# Editing a minibinder against a DUF1971 domain-containing protein

The target is a DUF1971 domain-containing protein from Pseudomonadota.

Target sequence: MLEMRDGMQGGGIPMRGDRRPDGPVKIGAPEPYRSTPIFDETTLPAGLRREHRTKVGVWGVIRVLEGRLRYRVLDPVSETILDAEHPGIVLPDQPHLVEPIGPVRMVVEFYDQEPQLASMGDCAIHV

Starting binder: QQRYEADLSPRERRMYRRLMRRLERALGGSLSPELRDRAYEFFYNVLKNYTDSSAERIIRDWIRVQARQ

The two are predicted to dock like this:
């Protein structure tokens, strides 16, 4: 009787009057429910280098762990260079593709709501 | 492993089974247990999150990479 799924979310819901919005608000920043394996420039499926889209209701975050990745959205047209400090947000059903710029390591995270990305300050972790 | 397949829609399960057979054929008819587990997780991930046509292309490309090992 070992369950992998459970209600481990101990919901300490704040009831203080410090809340200002009236509508339902999720507590804490959204977290991804799944991610791809780590890809590099040789293992990245060619299908991700060509136009593709997530399903309606599925957001993505493209995270670059090493190197650089060209991220192109096809509607509306835009292009961004992603790296360890600049992830990319994928909107549901939005046509897009990626292209490595040399060696890269990357992962795609999936969300069931709009992600909230941390600022560059989090990437200033110096060791 | 069968837990992920039960969570797929009927259409997704049909795609999953067809693509898994494609992987098996590409590798000469059998899969190591490790590759089967990786394929299972990858196919599920892609089928649940990408549109059908995108998922089909992404998985076919992934299969081609595995067959080169």
């Amino acid at each position: 009787m070992l369950e992998m799924r459970d209600g481990m979310q101990g919901g300490g819901i704040p009831m203080r009057g410090d809340r200002r919005p009236d509508g339902p608000v999720k507590i804490g920043a959204p977290e991804p429910y799944r991610s791809t394996p780590i890809f590099d420039e040789t293992t990245l499926p060619a299908g991700l280098r060509r136009e593709h889209r997530t399903k309606v209701g599925v957001w993505g975050v493209i995270r670059v762990l090493e190197g650089r990745l060209r991220y192109r959205v096809l509607d509306p047209v835009s292009e961004t260079i992603l790296d360890a400090e600049h992830p990319g947000i994928v909107l549901p059903d939005q046509p897009h593709l990626v292209e490595p710029i040399g060696p890269v390591r990357m992962v795609v995270e999936f969300y069931d709501q709009e992600p909230q990305l941390a600022s560059m300050g989090d990437c200033a972790i110096h060791v | 492993q069968q837990r992920y397949e039960a969570d797929l829609s009927p259409r997704e399960r049909r795609m999953y089974r067809r693509l898994m057979r494609r992987l098996e054929r590409a590798l000469g008819g059998s899969l190591s247990p490790e590759l089967r587990d990786r394929a299972y997780e990858f196919f599920y991930n892609v089928l649940k999150n990408y549109t059908d046509s995108s998922a089909e292309r992404i998985i076919r490309d992934w299969i081609r990479v595995q067959a080169r090992q």

All structures and binding effects described here are computed, and none has been measured.

## V65I

Binder V65, in helix 4, has no stable contact with the target. Could V65I cost the binder some of its grip?

Prediction: No, the modelled grip tightens, and this mutant becomes the current lead.

I65 rests against target T43, and binder W62 gains contact with target P45. The extra carbon probably lets this end of the helix reach the target loop.

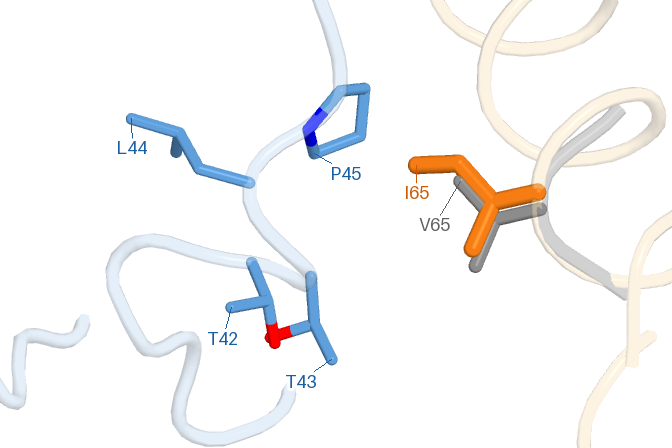
V65I near target T42, T43, L44 and P45, with the old side chain gray, the new one orange and target residues blue. Here and below, any dashes link polar atoms that lie close in one sampled model; some don't hold up in repeat predictions, and the text doesn't count them.

## D61S

In helix 4, binder D61 touches target P45 and A46, hydrogen-bonds to the G47 backbone and forms a salt bridge with R50. Is D61S good or bad for binding?

Prediction: Good, with a large computed gain. The current lead now carries V65I and D61S.

S61 gives up the salt bridge, keeps the other contacts and adds a hydrogen bond to the target's A46 backbone. A small, neutral hydroxyl likely fits this loop better than a carboxylate, which is costly to shield from water.

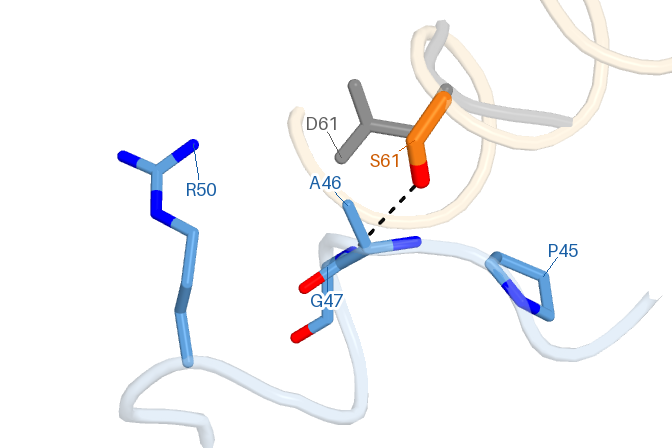
D61S beside target P45, A46, G47 and R50.

## V46M

Binder V46, in helix 3, makes no lasting target contact. Does V46M damage the interface?

Prediction: No, binding is expected to hold. The current lead keeps V46.

M46 only grazes target T36. Binder I58 gains contact with target P45 while binder Y50 loses target L48, changes that may offset each other.

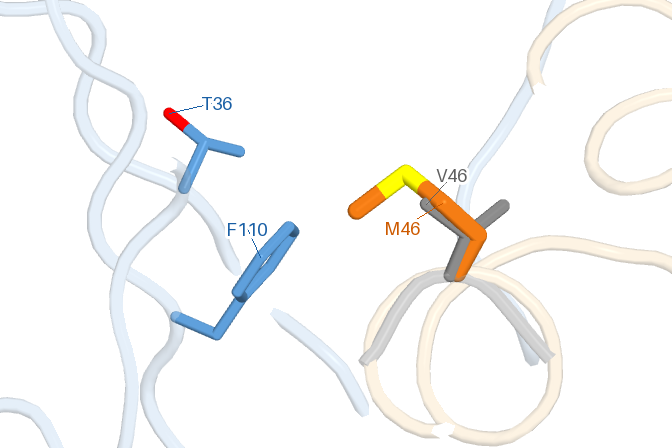
V46M with target T36 and F110.

## F42R

Binder F42, in helix 3, lies against target P37 and F39. Is the F42R mutant worse at binding than the current lead?

Prediction: Yes, it is predicted to be far worse, so F42 stays.

R42 merely brushes target P45. Elsewhere, binder N45 loses its hydrogen bond to target S35, and binder N49 and I58 lose target V58 and H52, respectively. A flexible, charged side chain probably cannot replace the ring on this nonpolar patch, unsettling the wider interface.

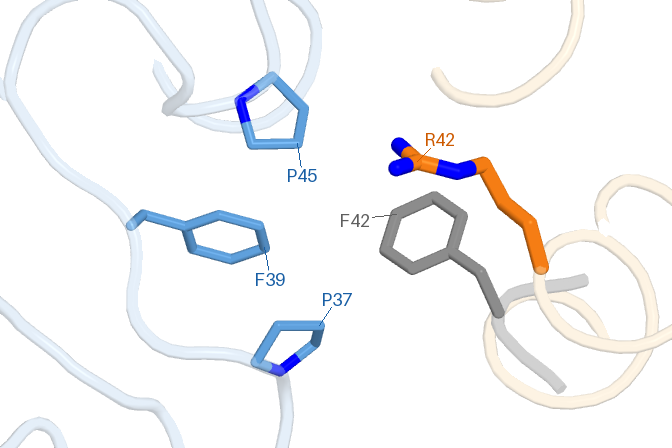
F42R with target P37, F39 and P45.

## T51D

Binder T51, in the loop between helices 3 and 4, leans on target R53, and their backbones share a hydrogen bond. Is T51D better than, worse than or the same as the current lead?

Prediction: About the same in modelled binding. T51 stays.

D51 preserves both interactions. Its negative charge forms no salt bridge with target R53, and the backbone bond needs no particular side chain.

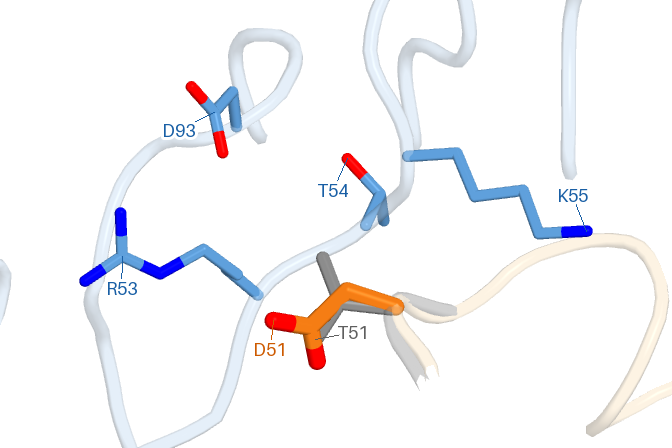
T51D near target R53, T54, K55 and D93.

## N45T

Binder N45, in helix 3, contacts target R34 and hydrogen-bonds to the S35 backbone. Does N45T leave affinity intact?

Prediction: Yes, computed affinity is essentially intact. The edit is not carried forward.

T45 touches target R34 and F110 but lacks the hydrogen bond, and binder Y50 loses target L48. Either the lost contacts matter little or the new packing compensates.

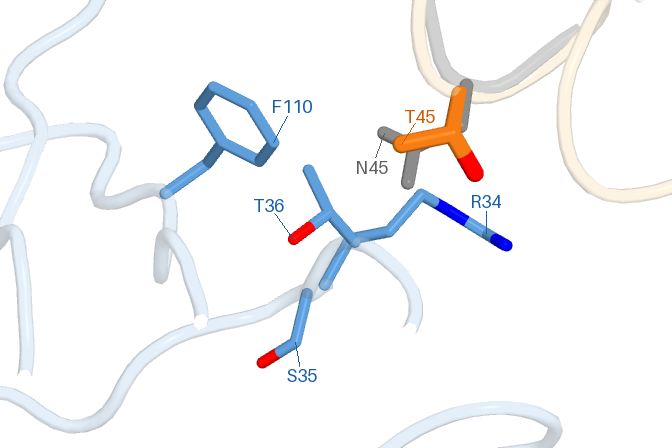
N45T with target R34, S35, T36 and F110.

## D7Q

Binder D7, in helix 1, has no regular partner on the target. Could D7Q loosen the binder's grip?

Prediction: No, the modelled grip stays much as before. D7 remains.

Q7 also finds no partner, which likely explains the result, although binder N45 picks up contact with target F110.

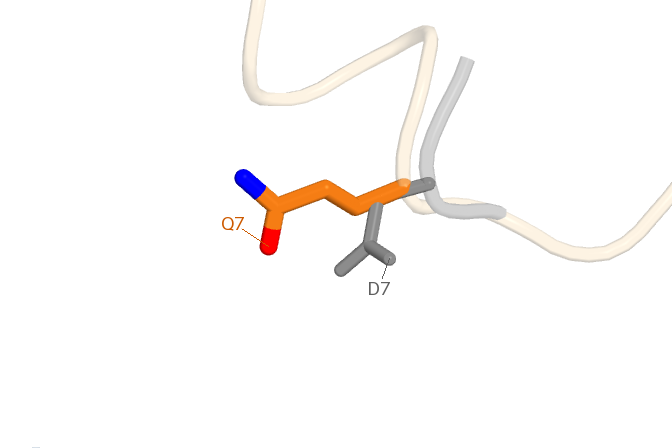
D7Q, with no target residue close enough to draw.

## R3A

Binder R3, also in helix 1, makes no persistent target contact. Good or bad for binding: R3A?

Prediction: Neither, as computed binding hardly changes. R3 remains.

A3 does not engage the target either, so the long, charged side chain seems unnecessary for the interface.

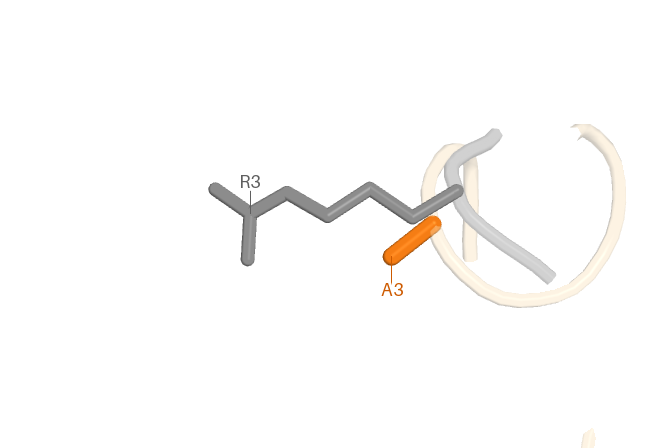
R3A, with no target residue within drawing range.

## W62M

Binder W62, in helix 4, sits against target P45. Does W62M damage the interface?

Prediction: Yes, binding is expected to suffer. The current lead keeps W62.

M62 still touches target P45, so the contacts alone do not explain the drop. A broad, rigid aromatic ring may cover proline better than a flexible methionine does.

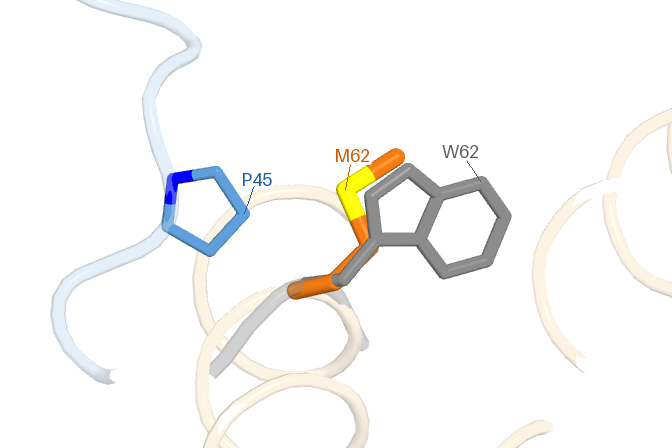
W62M beside target P45.

## R57A

Binder R57, in helix 4, hydrogen-bonds to the backbone of target E51. Is the R57A mutant worse at binding than the current lead?

Prediction: No, it is predicted to be roughly equivalent. R57 stays.

A57 loses that bond and only skims target G47, while binder N45 gains target F110. The bond may be worth little, since holding a long arginine still has its own cost.

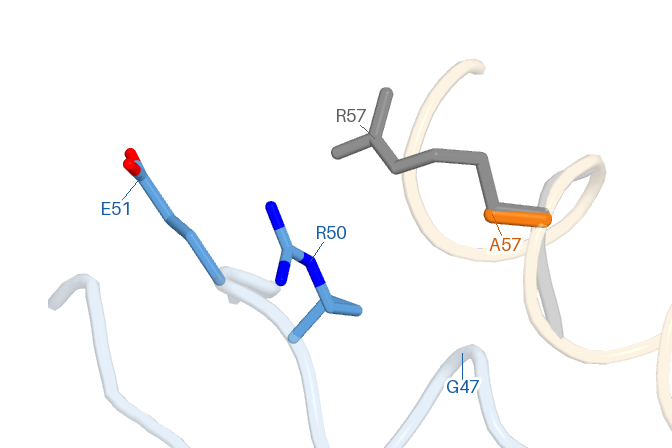
R57A near target G47, R50 and E51.

## R68A

Binder R68, near the end of helix 4, has no stable target contact. Is R68A better, worse or the same for binding?

Prediction: About the same as the current lead in the model. R68 stays.

A68 likewise makes no lasting contact, suggesting that this position lies outside the interface.

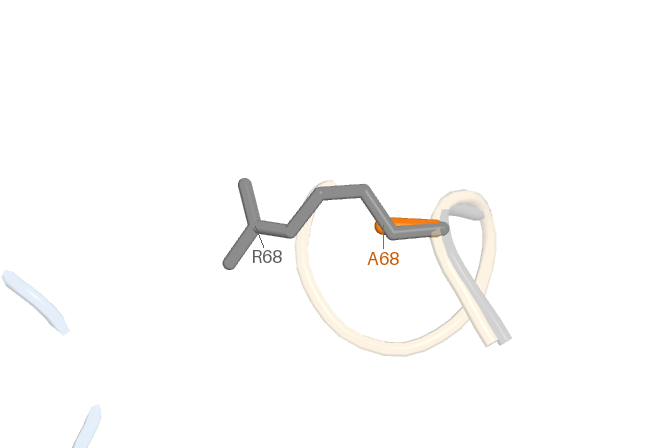
R68A, with no target residue near enough to show.

## T51E

Binder loop residue T51 meets target R53 through packing and a bond between backbones. Does T51E leave affinity intact?

Prediction: Yes, predicted affinity is about unchanged. T51 is retained.

E51 keeps both interactions, and binder D52 forms a salt bridge with target K55 without evident benefit. As with T51D, the backbone seems to matter more than the side chain.

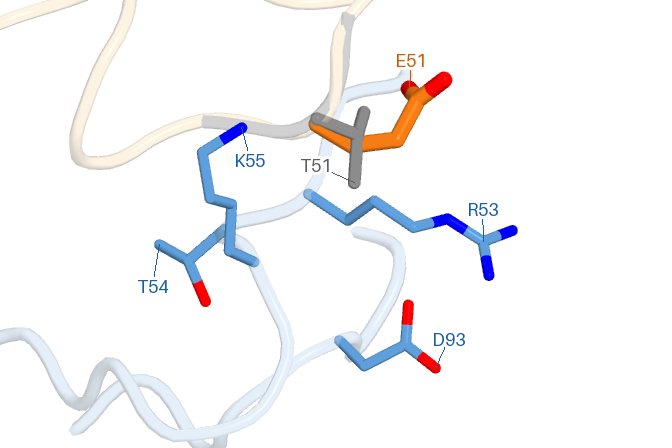
T51E near target R53, T54, K55 and D93.

## Y44Q

Binder Y44, in helix 3, rests on target R34. Could Y44Q cost the binder some grip?

Prediction: No, the computed grip is much as before. Y44 stays.

Q44 scarcely reaches target R34, but binder E41 forms a salt bridge with it. Binder K48 gains a backbone hydrogen bond to target K55 while bringing its positive charge close to target R34. These gains and losses may cancel.

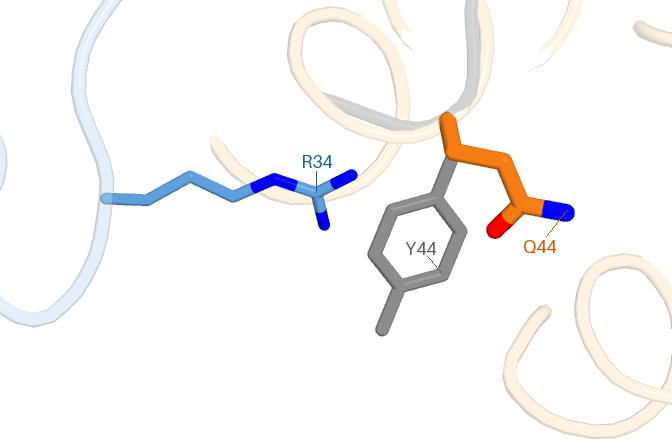
Y44Q beside target R34.

## N45Q

Binder N45 touches target R34 and bonds to the S35 backbone from helix 3. Is N45Q good or bad for binding?

Prediction: Neither, with modelled binding about level. N45 stays.

The longer Q45 keeps those interactions, and also touches target T36 and hydrogen-bonds to its backbone. The added contacts bring no clear gain, perhaps because they replace similar bonds to water.

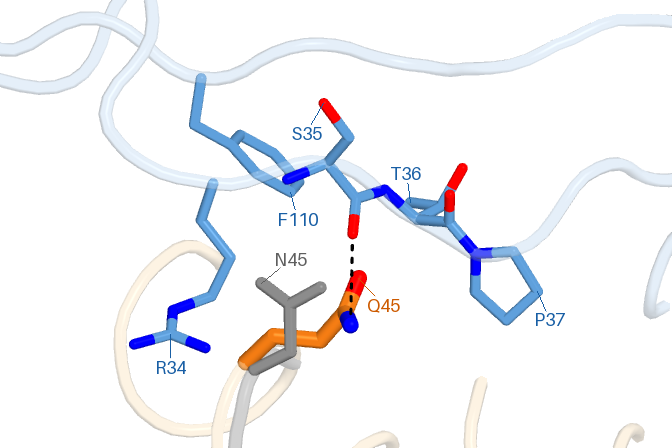
N45Q with target R34, S35, T36, P37 and F110.

## Y44E

In helix 3, binder Y44 has target R34 as its partner. Does Y44E harm the interface?

Prediction: No, binding is expected to hold. The current lead is unchanged.

E44 forms a salt bridge with target R34, and binder E41 adds a backbone hydrogen bond to the same residue. Water may weaken the charge pairing enough that it only matches the lost packing.

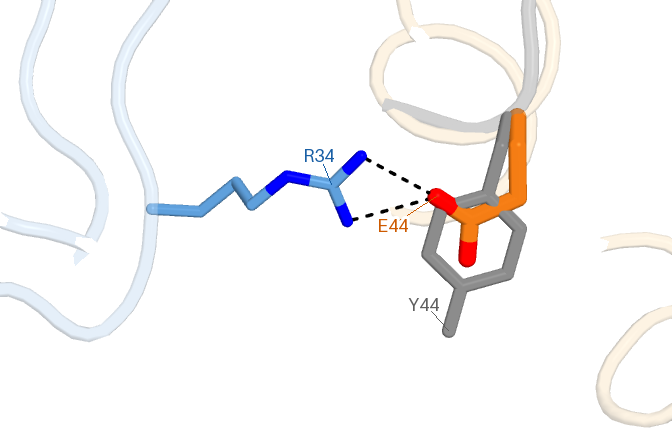
Y44E beside target R34.

## Y50E

Binder Y50, in the loop after helix 3, nestles among target L48, H52, T54 and F110. Is the Y50E mutant worse at binding than the current lead?

Prediction: Yes, it is predicted to be worse. Y50 stays.

E50 makes only glancing contact with target H52, R53, T54, K55 and F110. Binder E41 gains a salt bridge to target R34, and binder N45 reaches target F110, but these apparently cannot make up for losing the ring from a partly nonpolar site.

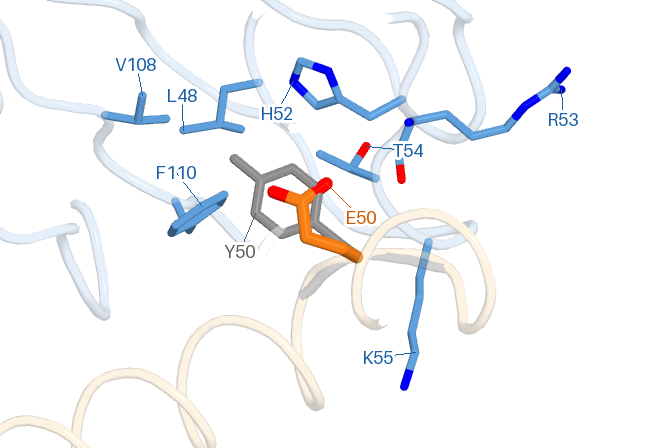
Y50E among target L48, H52, R53, T54, K55, V108 and F110.

## Y44H

Binder Y44, in helix 3, lies against target R34. Is Y44H better than, worse than or the same as the current lead?

Prediction: About the same in computed binding. Y44 is retained.

H44 keeps the contact with target R34 and adds a hydrogen bond to it. Tyrosine, glutamine, glutamate and histidine all fare alike, suggesting a tolerant position.

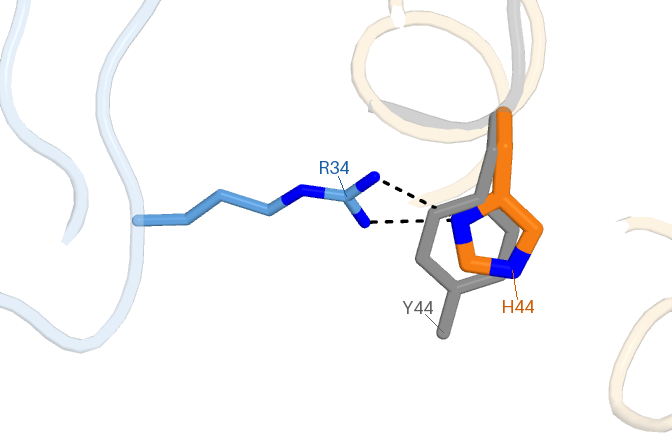
Y44H beside target R34.

## The final design and what the target favors

The best design carries V65I and D61S and is predicted to bind far better than the start, with a confidently modelled interface.

Final binder: QQRYEADLSPRERRMYRRLMRRLERALGGSLSPELRDRAYEFFYNVLKNYTDSSAERIIRSWIRIQARQ

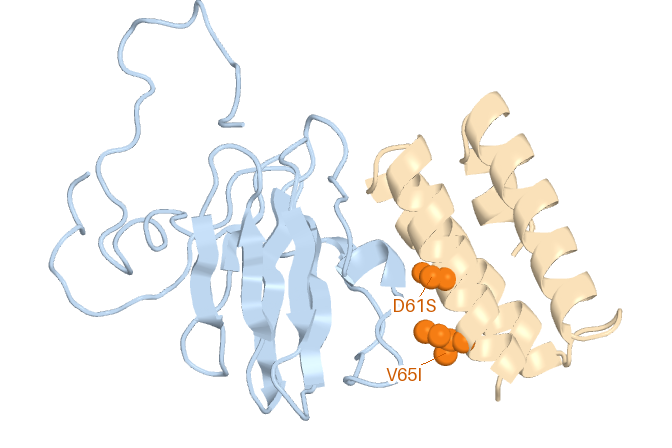
The final complex, with the target pale blue, the binder pale orange and the side chains changed by D61S and V65I as orange spheres.

The predictions favor a close fit between binder helix 4 and the target stretch from T43 to G47: a small hydrogen-bonding serine at 61, a broad aromatic ring at 62 and a nonpolar side chain at 65 long enough to reach target T43. They also favor rings at binder 42, against target P37 and F39, and at binder 50, among target L48, H52, T54 and F110. Binder N49 and T51 pair their backbones with target K55 and R53, though N49 is untested, as are the interface residues E12, L47, S54 and I58 of the binder.

The edits to avoid are those that trade the rings at binder 42, 50 or 62 for charged or flexible side chains. Binder positions 44, 45, 46, 51 and 57 tolerate the edits tried, as do the noncontacting 3, 7 and 68. Extra salt bridges and hydrogen bonds around target R34 and K55 bring no clear predicted gain.